Designing a minibinder against FliJ

An arginine near the start of the target chain presents a long, positively charged side chain that a binder can both pair with and lean against. It belongs to a largely helical site on the flagellar FliJ protein from Nitratireductor, where arginines mingle with leucines and valines.

Target sequence: MERSHRLARLVKVQNQLKAVHETNRAAALQEAHAAEARAEDIMARKGGDGSLSEVFPDVYERGISRAFENRDRALAKAEAEAEKVAAETARARLLERNHREASRKEERQREERAGLENVERMLAARRTSLDHK

Starting binder, 68 residues: MSEREKLEKKLKNLKKTLIRAKNLLKQAEKDHEESDPNDEFAKEELKSAKELVKILKEQIKKVKKKLS

The two are predicted to dock like this:
Amino acid sequence: MERSHRLARLVKVQNQLKAVHETNRAAALQEAHAAEARAEDIMARKGGDGSLSEVFPDVYERGISRAFENRDRALAKAEAEAEKVAAETARARLLERNHREASRKEERQREERAGLENVERMLAARRTSLDHK
Amino acid sequence: MSEREKLEKKLKNLKKTLIRAKNLLKQAEKDHEESDPNDEFAKEELKSAKELVKILKEQIKKVKKKLS
């Protein structure tokens, strides 16, 4: 298999790996959104549930604190995946550049061979013409 | 689709991708062995293929851990 063809396939594999990290990032952001929504729900219940919030203030505050901790943890996961996406993007660009360079080199080699074949064909035609005359 | 089913599908796809990457690595190794020792393209291809196989193996381990 030609080098340019292998590099094209490596680019495809690299992009599939990038997509895995993109999906992981999206899932982590959804997790963070859900955790923030939970904190907001608890805060709304605290404000609307006067008798219970006055009796059990620590339960509400711990629930809010835990929800924000979960949000922050999910956001850290999303950031870690974003860094991996950036790394995979850089690797994909390097592979794409190497693919283009290999393709250009192979095209130049094919053009050189075609040129030599044309010279050989012209020389053979000159020989044939001289022989008949 | 359940979370477990999503992870199982992801694992199946990663395993298929790893097989492709391993085949490309074998071809890159053969090209490097047959190439001029100073061929920069052969070296960079080999390095890239090795890295892809390594990262895919790491991702498969992570998914298997979540399924266990």
């Amino acid at each position: 298999m030609e080098r340019s063809h292998r590099l094209a396939r490596l680019v495809k594999v690299q992009n599939q790996l990038k997509a895995v990290h993109e999906t992981n990032r999206a899932a982590a952001l959804q997790e963070a959104h859900a955790a923030e929504a939970r904190a907001e729900d608890i805060m709304a219940r605290k404000g609307g549930d006067g008798s219970l919030s006055e009796v059990f203030p620590d339960v509400y505050e711990r629930g809010i604190s835990r929800a924000f901790e979960n949000r922050d943890r999910a956001l850290a996961k999303a950031e870690a995946e974003a860094e991996k996406v950036a790394a995979e993007t850089a690797r994909a660009r390097l592979l794409e550049r190497n693919h283009r360079e290999a393709s250009r080199k192979e095209e130049r080699q094919r053009e050189e061979r075609a040129g030599l074949e044309n010279v050989e064909r012209m020389l053979a035609a000159r020989r044939t013409s001289l022989d008949h005359k | 689709m359940s979370e477990r089913e999503k992870l199982e599908k992801k694992l199946k796809n990663l395993k298929k991708t790893l097989i492709r990457a391993k085949n490309l690595l074998k071809q890159a190794e053969k090209d490097h062995e047959e190439s001029d020792p100073n061929d920069e393209f052969a070296k960079e291809e080999l390095k890239s293929a090795k890295e892809l196989v390594k990262i895919l193996k790491e991702q498969i381990k992570k998914v298997k851990k979540k399924l266990s």

That arginine, Arg6, initially forms salt bridges with Asp31 on the binder's first helix and Glu45 on its second. Binder Leu24, Leu52 and Ile55 cover a hydrophobic strip that includes target Leu10, Val13 and Leu17. All structures and outcomes here are computed predictions, plausible but untested by experiment.

Each round makes substitutions in the current lead, the best binder so far, which stays in place unless a variant beats it.

Round 1. With arginine in place of both Glu44 and Glu51, is binding tightened or loosened? Prediction: greatly loosened, by the look of it. These second-helix glutamates only graze target Asn98 and Arg91, yet the variant has no reliable placement. Added positive charge probably suits this arginine-rich surface poorly.

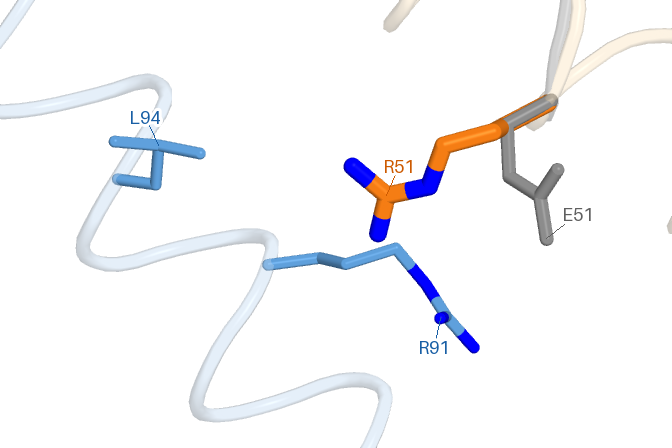
Arginine (orange) in place of Glu51 (gray), with target Arg91 and Leu94 (blue). Here and below, any dashes link polar atoms that lie close in one sampled model; only those that persist from model to model count as bonds in the text.

Round 2. Would you keep or drop a variant with glutamine in place of Ala49 and leucine in place of Gln59? Prediction: drop it; binding suffers badly. On the second helix, Ala49 brushes target Leu10, and Gln59 skims Leu17, Val20, His21 and Asn24. Such light contacts don't explain why no convincing complex emerges.

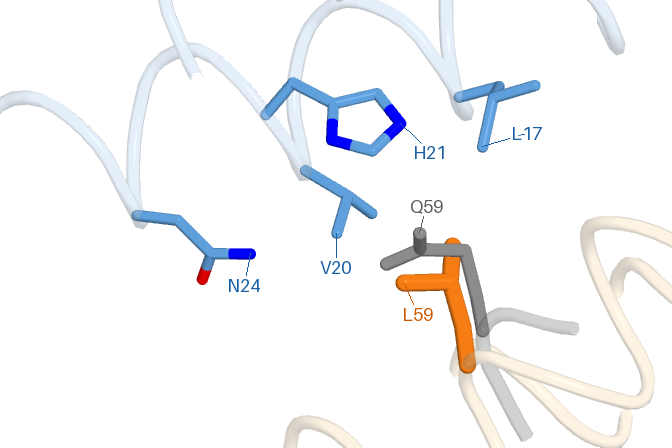
Leucine in place of Gln59, with target Leu17, Val20, His21 and Asn24.

Round 3. Tyrosine in place of Leu24, aspartate in place of Phe41: good idea or bad for binding? Prediction: bad idea; binding drops sharply. Leu24 nestles against target Arg6, Arg9 and Leu10, while Phe41 rests on Arg3. The variant's position is uncertain, perhaps because tyrosine crowds one contact or aspartate gives up the other.

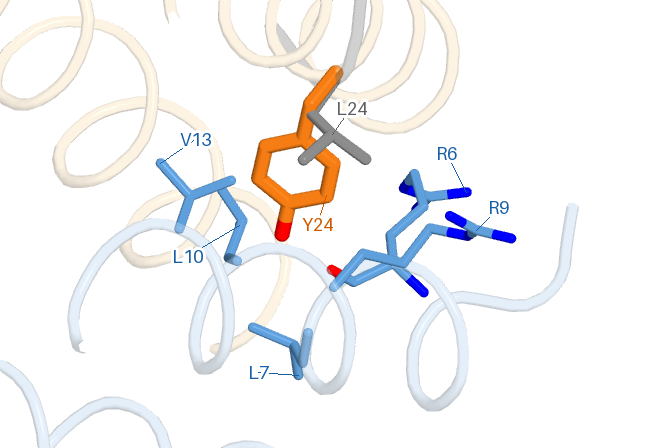
Tyrosine in place of Leu24, with target Arg6, Arg9 and Leu10.

Round 4. True or false: serine in place of Thr17, with glutamate in place of Arg20, strengthens binding? Prediction: true, binding improves greatly. On the first helix, serine keeps threonine's hydrogen bond to target Gln16. Arg20 hardly reached the target, whereas Glu20 forms a salt bridge with Arg9 and lies against Val13. Binder Glu51 also settles onto target Arg91. The new charge pair is a plausible cause, though neither substitution is tested alone. Both carry forward into the current lead.

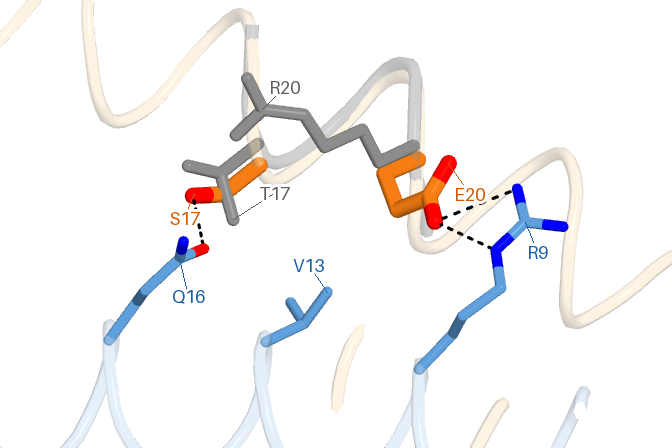
Serine and glutamate in place of Thr17 and Arg20, with target Arg9, Val13 and Gln16.

Round 5. Is lysine in place of Glu20, with leucine in place of Glu45, harmful or helpful to the complex? Prediction: very harmful. The acids that pair with target Arg9 and Arg6 both disappear, and lysine may repel Arg9. No dependable arrangement remains.

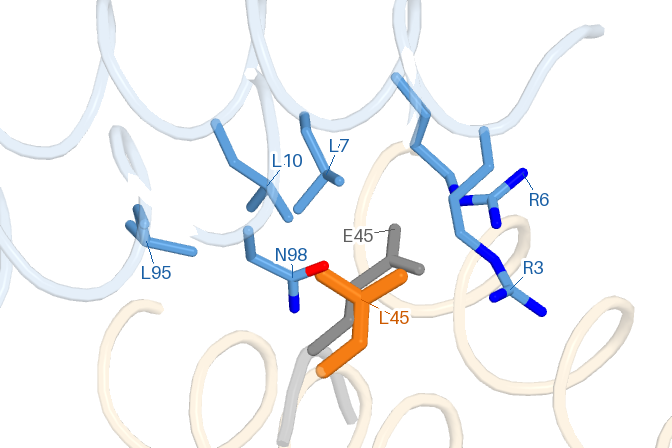
Leucine in place of Glu45, with target Arg6, Leu7 and Leu10.

Round 6. Is binding preserved, improved or reduced with histidine in place of Lys10 and tryptophan in place of Glu45? Prediction: much reduced. First-helix Lys10 hydrogen-bonds to target Asn24, while histidine merely brushes Thr23. The binder sits differently, with tryptophan against target Met1, Arg6 and Arg9. That bulk seems a poor trade for the lost polar contacts.

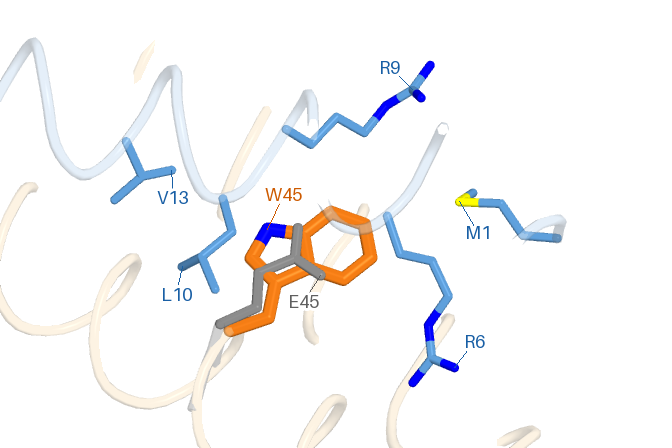
Tryptophan in place of Glu45, with target Met1, Arg6 and Arg9.

Round 7. With asparagine in place of Glu20 and phenylalanine in place of Leu52, is binding tightened or loosened? Prediction: loosened considerably, with no clear docking position. Neutral asparagine cannot keep the salt bridge to target Arg9, and phenylalanine may be too large for leucine's seat among target Val13, Gln14 and Leu17.

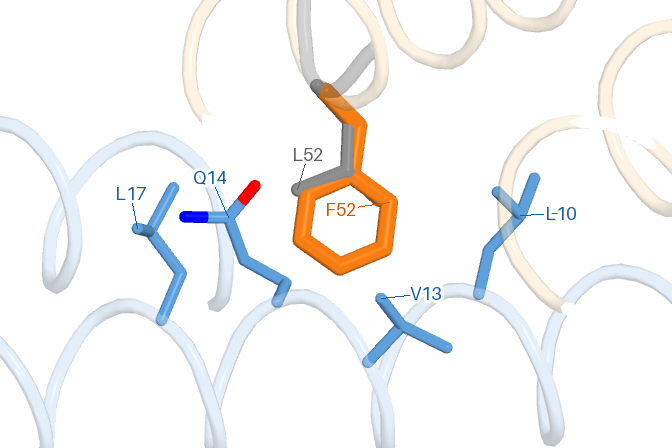
Phenylalanine in place of Leu52, with target Val13, Gln14 and Leu17.

Round 8. Would you keep or drop leucine in place of Asp39 plus tryptophan in place of Phe41? Prediction: drop them; binding suffers greatly. Asp39, in the binder's loop, pairs with target Arg3. In the current lead, Phe41 lies against target Asn98 and Glu101, its backbone hydrogen-bonded to Asn98. The lost charge or the larger ring could explain why the variant cannot be placed reliably.

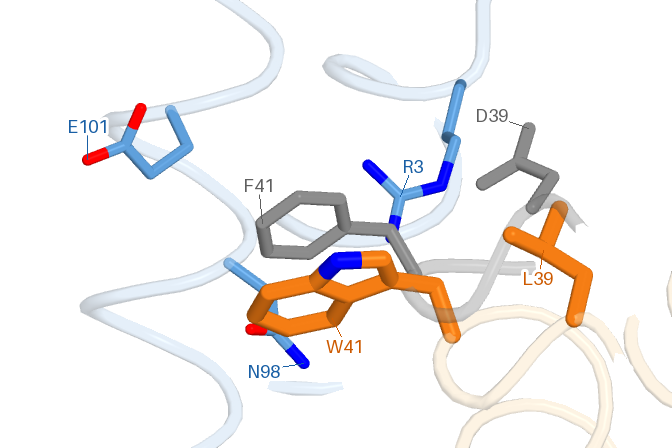
Leucine and tryptophan in place of Asp39 and Phe41, with target Arg3, Asn98 and Glu101.

Round 9. Phenylalanine in place of Leu24, serine in place of Glu45: good idea or bad? Prediction: bad idea; affinity falls steeply. Both original residues touch target Arg6 and Leu10. Serine lacks glutamate's reach and charge, and a ring may again fit poorly at binder position 24. The complex is left ill-defined.

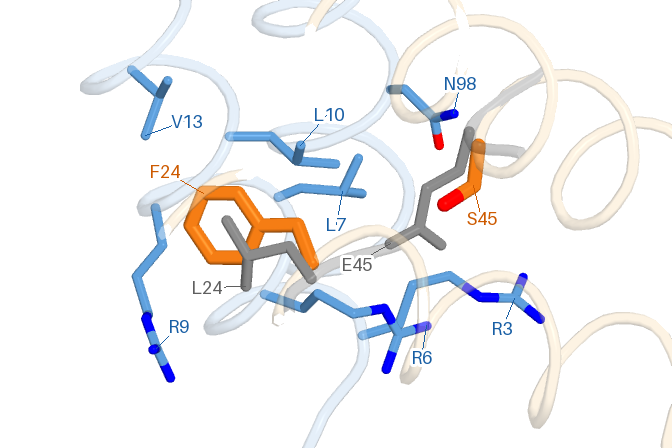
Phenylalanine and serine in place of Leu24 and Glu45, with target Arg6, Arg9 and Leu10.

Round 10. True or false: tryptophan in place of Asn23, with threonine in place of Glu45, strengthens binding? Prediction: false; binding gets far weaker, with no trustworthy placement. First-helix Asn23 scarcely meets target Arg9. Losing the Glu45 salt bridge to target Arg6 is a recurring suspect, although tryptophan may contribute.

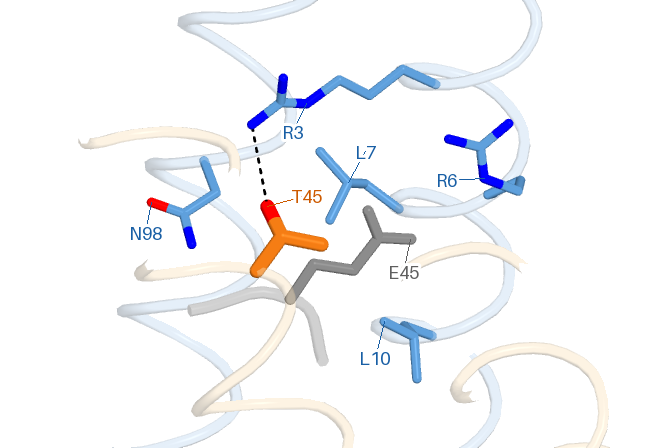
Threonine in place of Glu45, with target Arg6, Leu7 and Leu10.

Round 11. Is tryptophan in place of Leu14, with glycine in place of Lys62, harmful or helpful? Prediction: very harmful. First-helix Leu14 just reaches target Val20, while tryptophan covers Gln16, Leu17 and Val20. Glycine removes a like charge near target Lys84. Elsewhere, some contacts form and others break, including binder Lys10's hydrogen bond to target Asn24. This mixed picture doesn't explain the result, though glycine may destabilize the second helix.

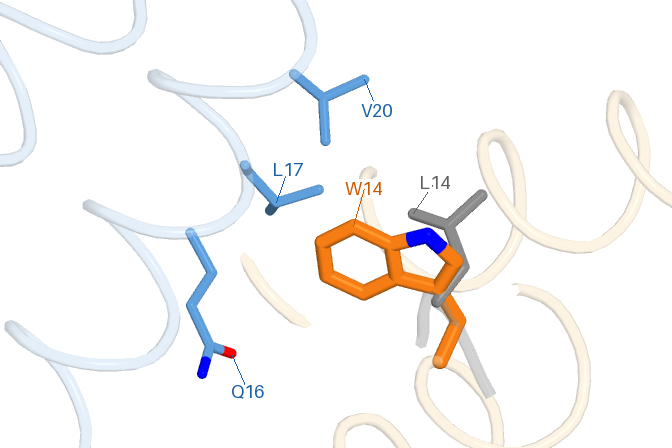
Tryptophan in place of Leu14, with target Gln16, Leu17 and Val20.

Round 12. Is binding preserved, improved or reduced with aspartate in place of Gln27 and leucine in place of Ile55? Prediction: improved. First-helix Gln27 simply rests on target Arg6; aspartate adds a salt bridge there and touches Met1. Leucine keeps isoleucine's contact with target Leu17 and also reaches Arg91. Binder Ala28 and His32 gain packing, while Asp31, Ser35 and Asp39 lose polar links to target Arg3. The gains apparently outweigh the losses, and both substitutions join the current lead.

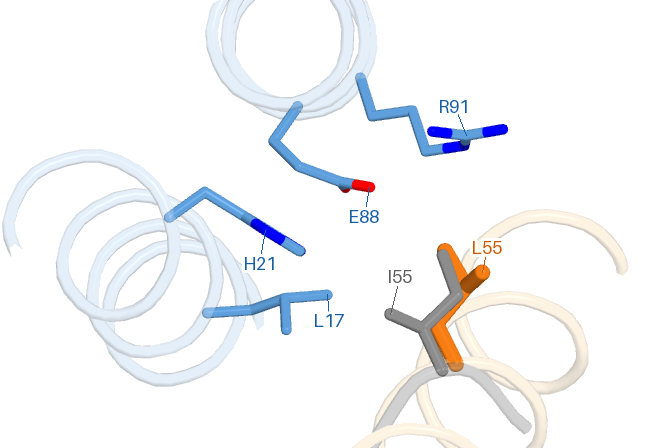
Leucine in place of Ile55, with target Leu17 and Arg91.

Round 13. With histidine in place of Leu52 and lysine in place of Leu56, is binding tightened or loosened? Prediction: loosened, it seems. Both second-helix leucines cover target Leu17. Histidine retains that contact and hydrogen-bonds to target Gln16, but lysine only skims Gln16. The binder shifts, its Glu20 trading target Arg9 for Lys12. This strip probably prefers nonpolar partners.

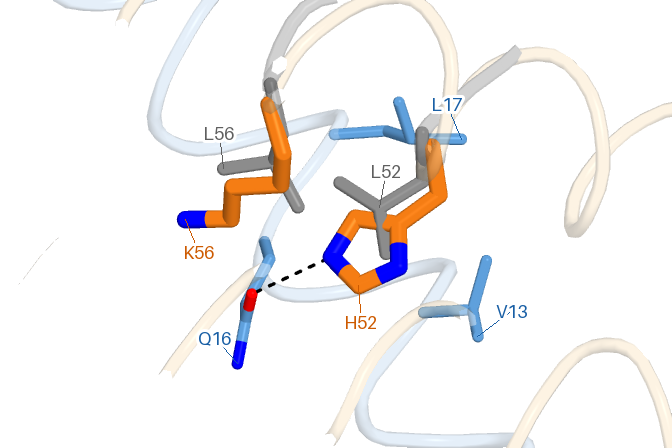
Histidine and lysine in place of Leu52 and Leu56, with target Val13, Gln16 and Leu17.

Round 14. Would you keep or drop isoleucine in place of Asp31 plus threonine in place of Glu51? Prediction: drop them; binding suffers severely. The binder docks differently, with isoleucine against target Arg6 and threonine against Leu17. That packing apparently cannot replace the acids' salt bridges to target Arg6 and Arg91.

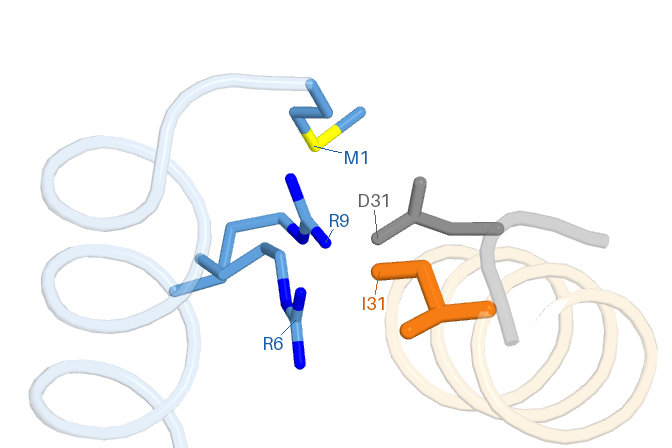
Isoleucine in place of Asp31, with target Met1, Arg6 and Arg9.

Round 15. Serine in place of Asp27, proline in place of Ala28: good idea or bad? Prediction: bad idea; binding plunges, and no credible complex forms. Both original residues meet target Arg6. Serine gives up a salt bridge, while proline, lacking a backbone amide hydrogen, probably disrupts the first helix.

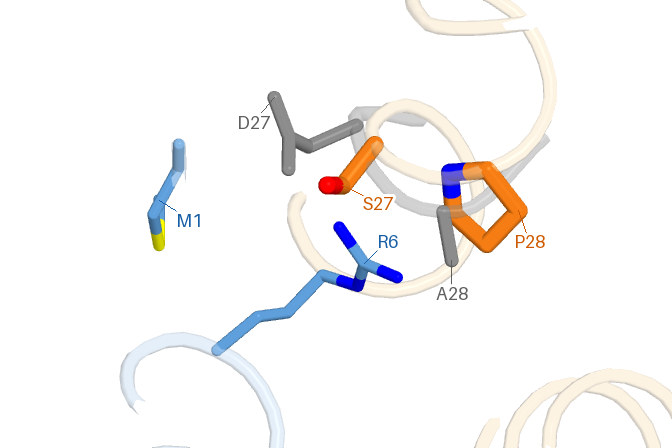
Serine and proline in place of Asp27 and Ala28, with target Met1 and Arg6.

Round 16. True or false: arginine in place of Lys10, with histidine in place of Leu52, strengthens binding? Prediction: false; binding gets much weaker. The binder adopts another position, where arginine loses lysine's hydrogen bond to target Asn24 and finds no lasting partner. Histidine again bonds to target Gln16, but may suit Val13 and Leu17 less well than leucine does.

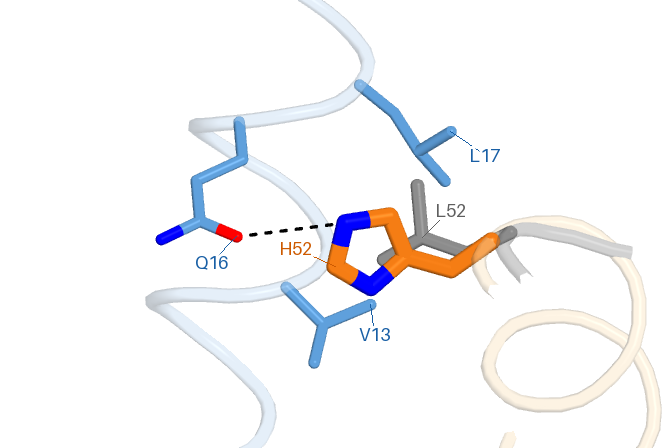
Histidine in place of Leu52, with target Val13, Gln16 and Leu17.

Round 17. Is glutamine in place of Glu51, with aspartate in place of Leu55, harmful or helpful? Prediction: neither; roughly neutral. Glutamine still touches target Arg91, and the salt bridge passes to binder Asp55, which keeps contact with target Leu17 but sits near negatively charged Glu88. Target Arg3 also swaps partners. Gains and losses seem to cancel, and the current lead stays.

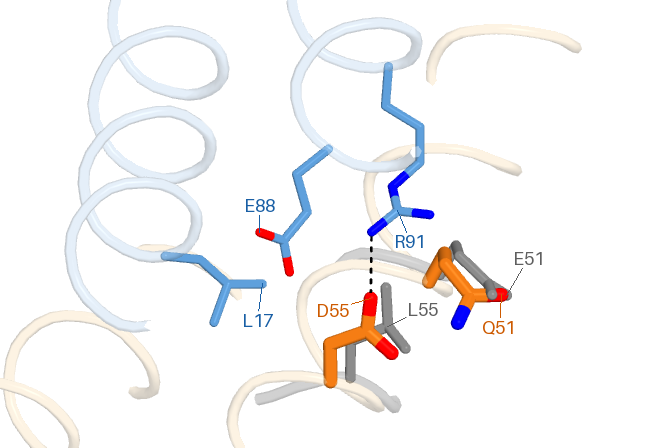
Glutamine and aspartate in place of Glu51 and Leu55, with target Leu17, Glu88 and Arg91.

Round 18. Is binding preserved, improved or reduced with aspartate in place of Ser48 and lysine in place of Leu52? Prediction: greatly reduced. Second-helix Ser48 sits against target Leu95, and Leu52 against Val13, Gln14 and Leu17. Burying charges on these mostly nonpolar surfaces is probably costly, and the variant finds no settled position.

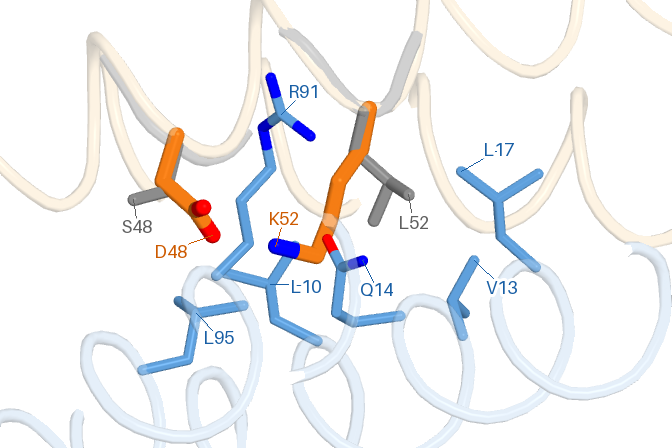
Aspartate and lysine in place of Ser48 and Leu52, with target Val13, Leu17 and Leu95.

The best design overall comes from round 12. It carries Ser17, Glu20, Asp27 and Leu55, has a confidently modelled interface, and is predicted to bind far better than the start.

Final sequence: MSEREKLEKKLKNLKKSLIEAKNLLKDAEKDHEESDPNDEFAKEELKSAKELVKLLKEQIKKVKKKLS

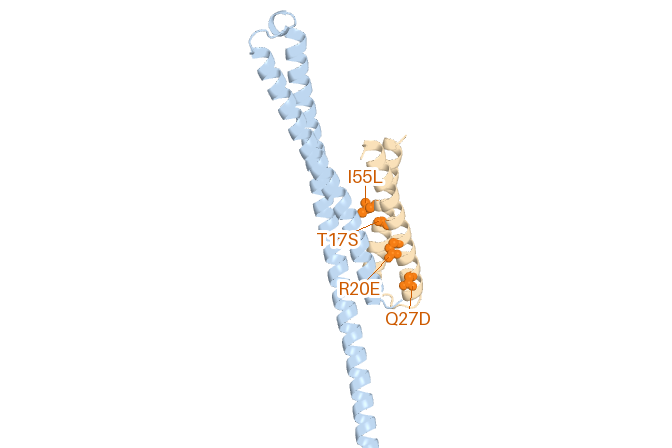
The final complex, with the target pale blue, the binder pale orange and substituted side chains as orange spheres.

So what does FliJ want from a binder? The predictions favor acids facing its arginines: binder Glu20 for target Arg9, Asp27 and Asp31 for Arg6, Glu45 for Arg3 and Arg6, and Glu44 for Arg97. Target Arg91 seems to accept its acid from either binder position 51 or 55.

They also favor leucines at binder positions 24, 52 and 56, covering target Leu10, Val13 and Leu17, with small Ser48 and Ala49 against target Leu95 and Leu10. Around this core, binder Lys10, Ser17 and the Phe41 backbone hydrogen-bond to target Asn24, Gln16 and Asn98, respectively.

Because the substitutions come in pairs, individual blame is uncertain. Still, the predictions argue against removing an arginine's acidic partner without replacing it, adding positive charge near those arginines, putting rings at binder positions 24 or 52 or charges at 48, 52 or 56, and introducing proline or glycine into the helices.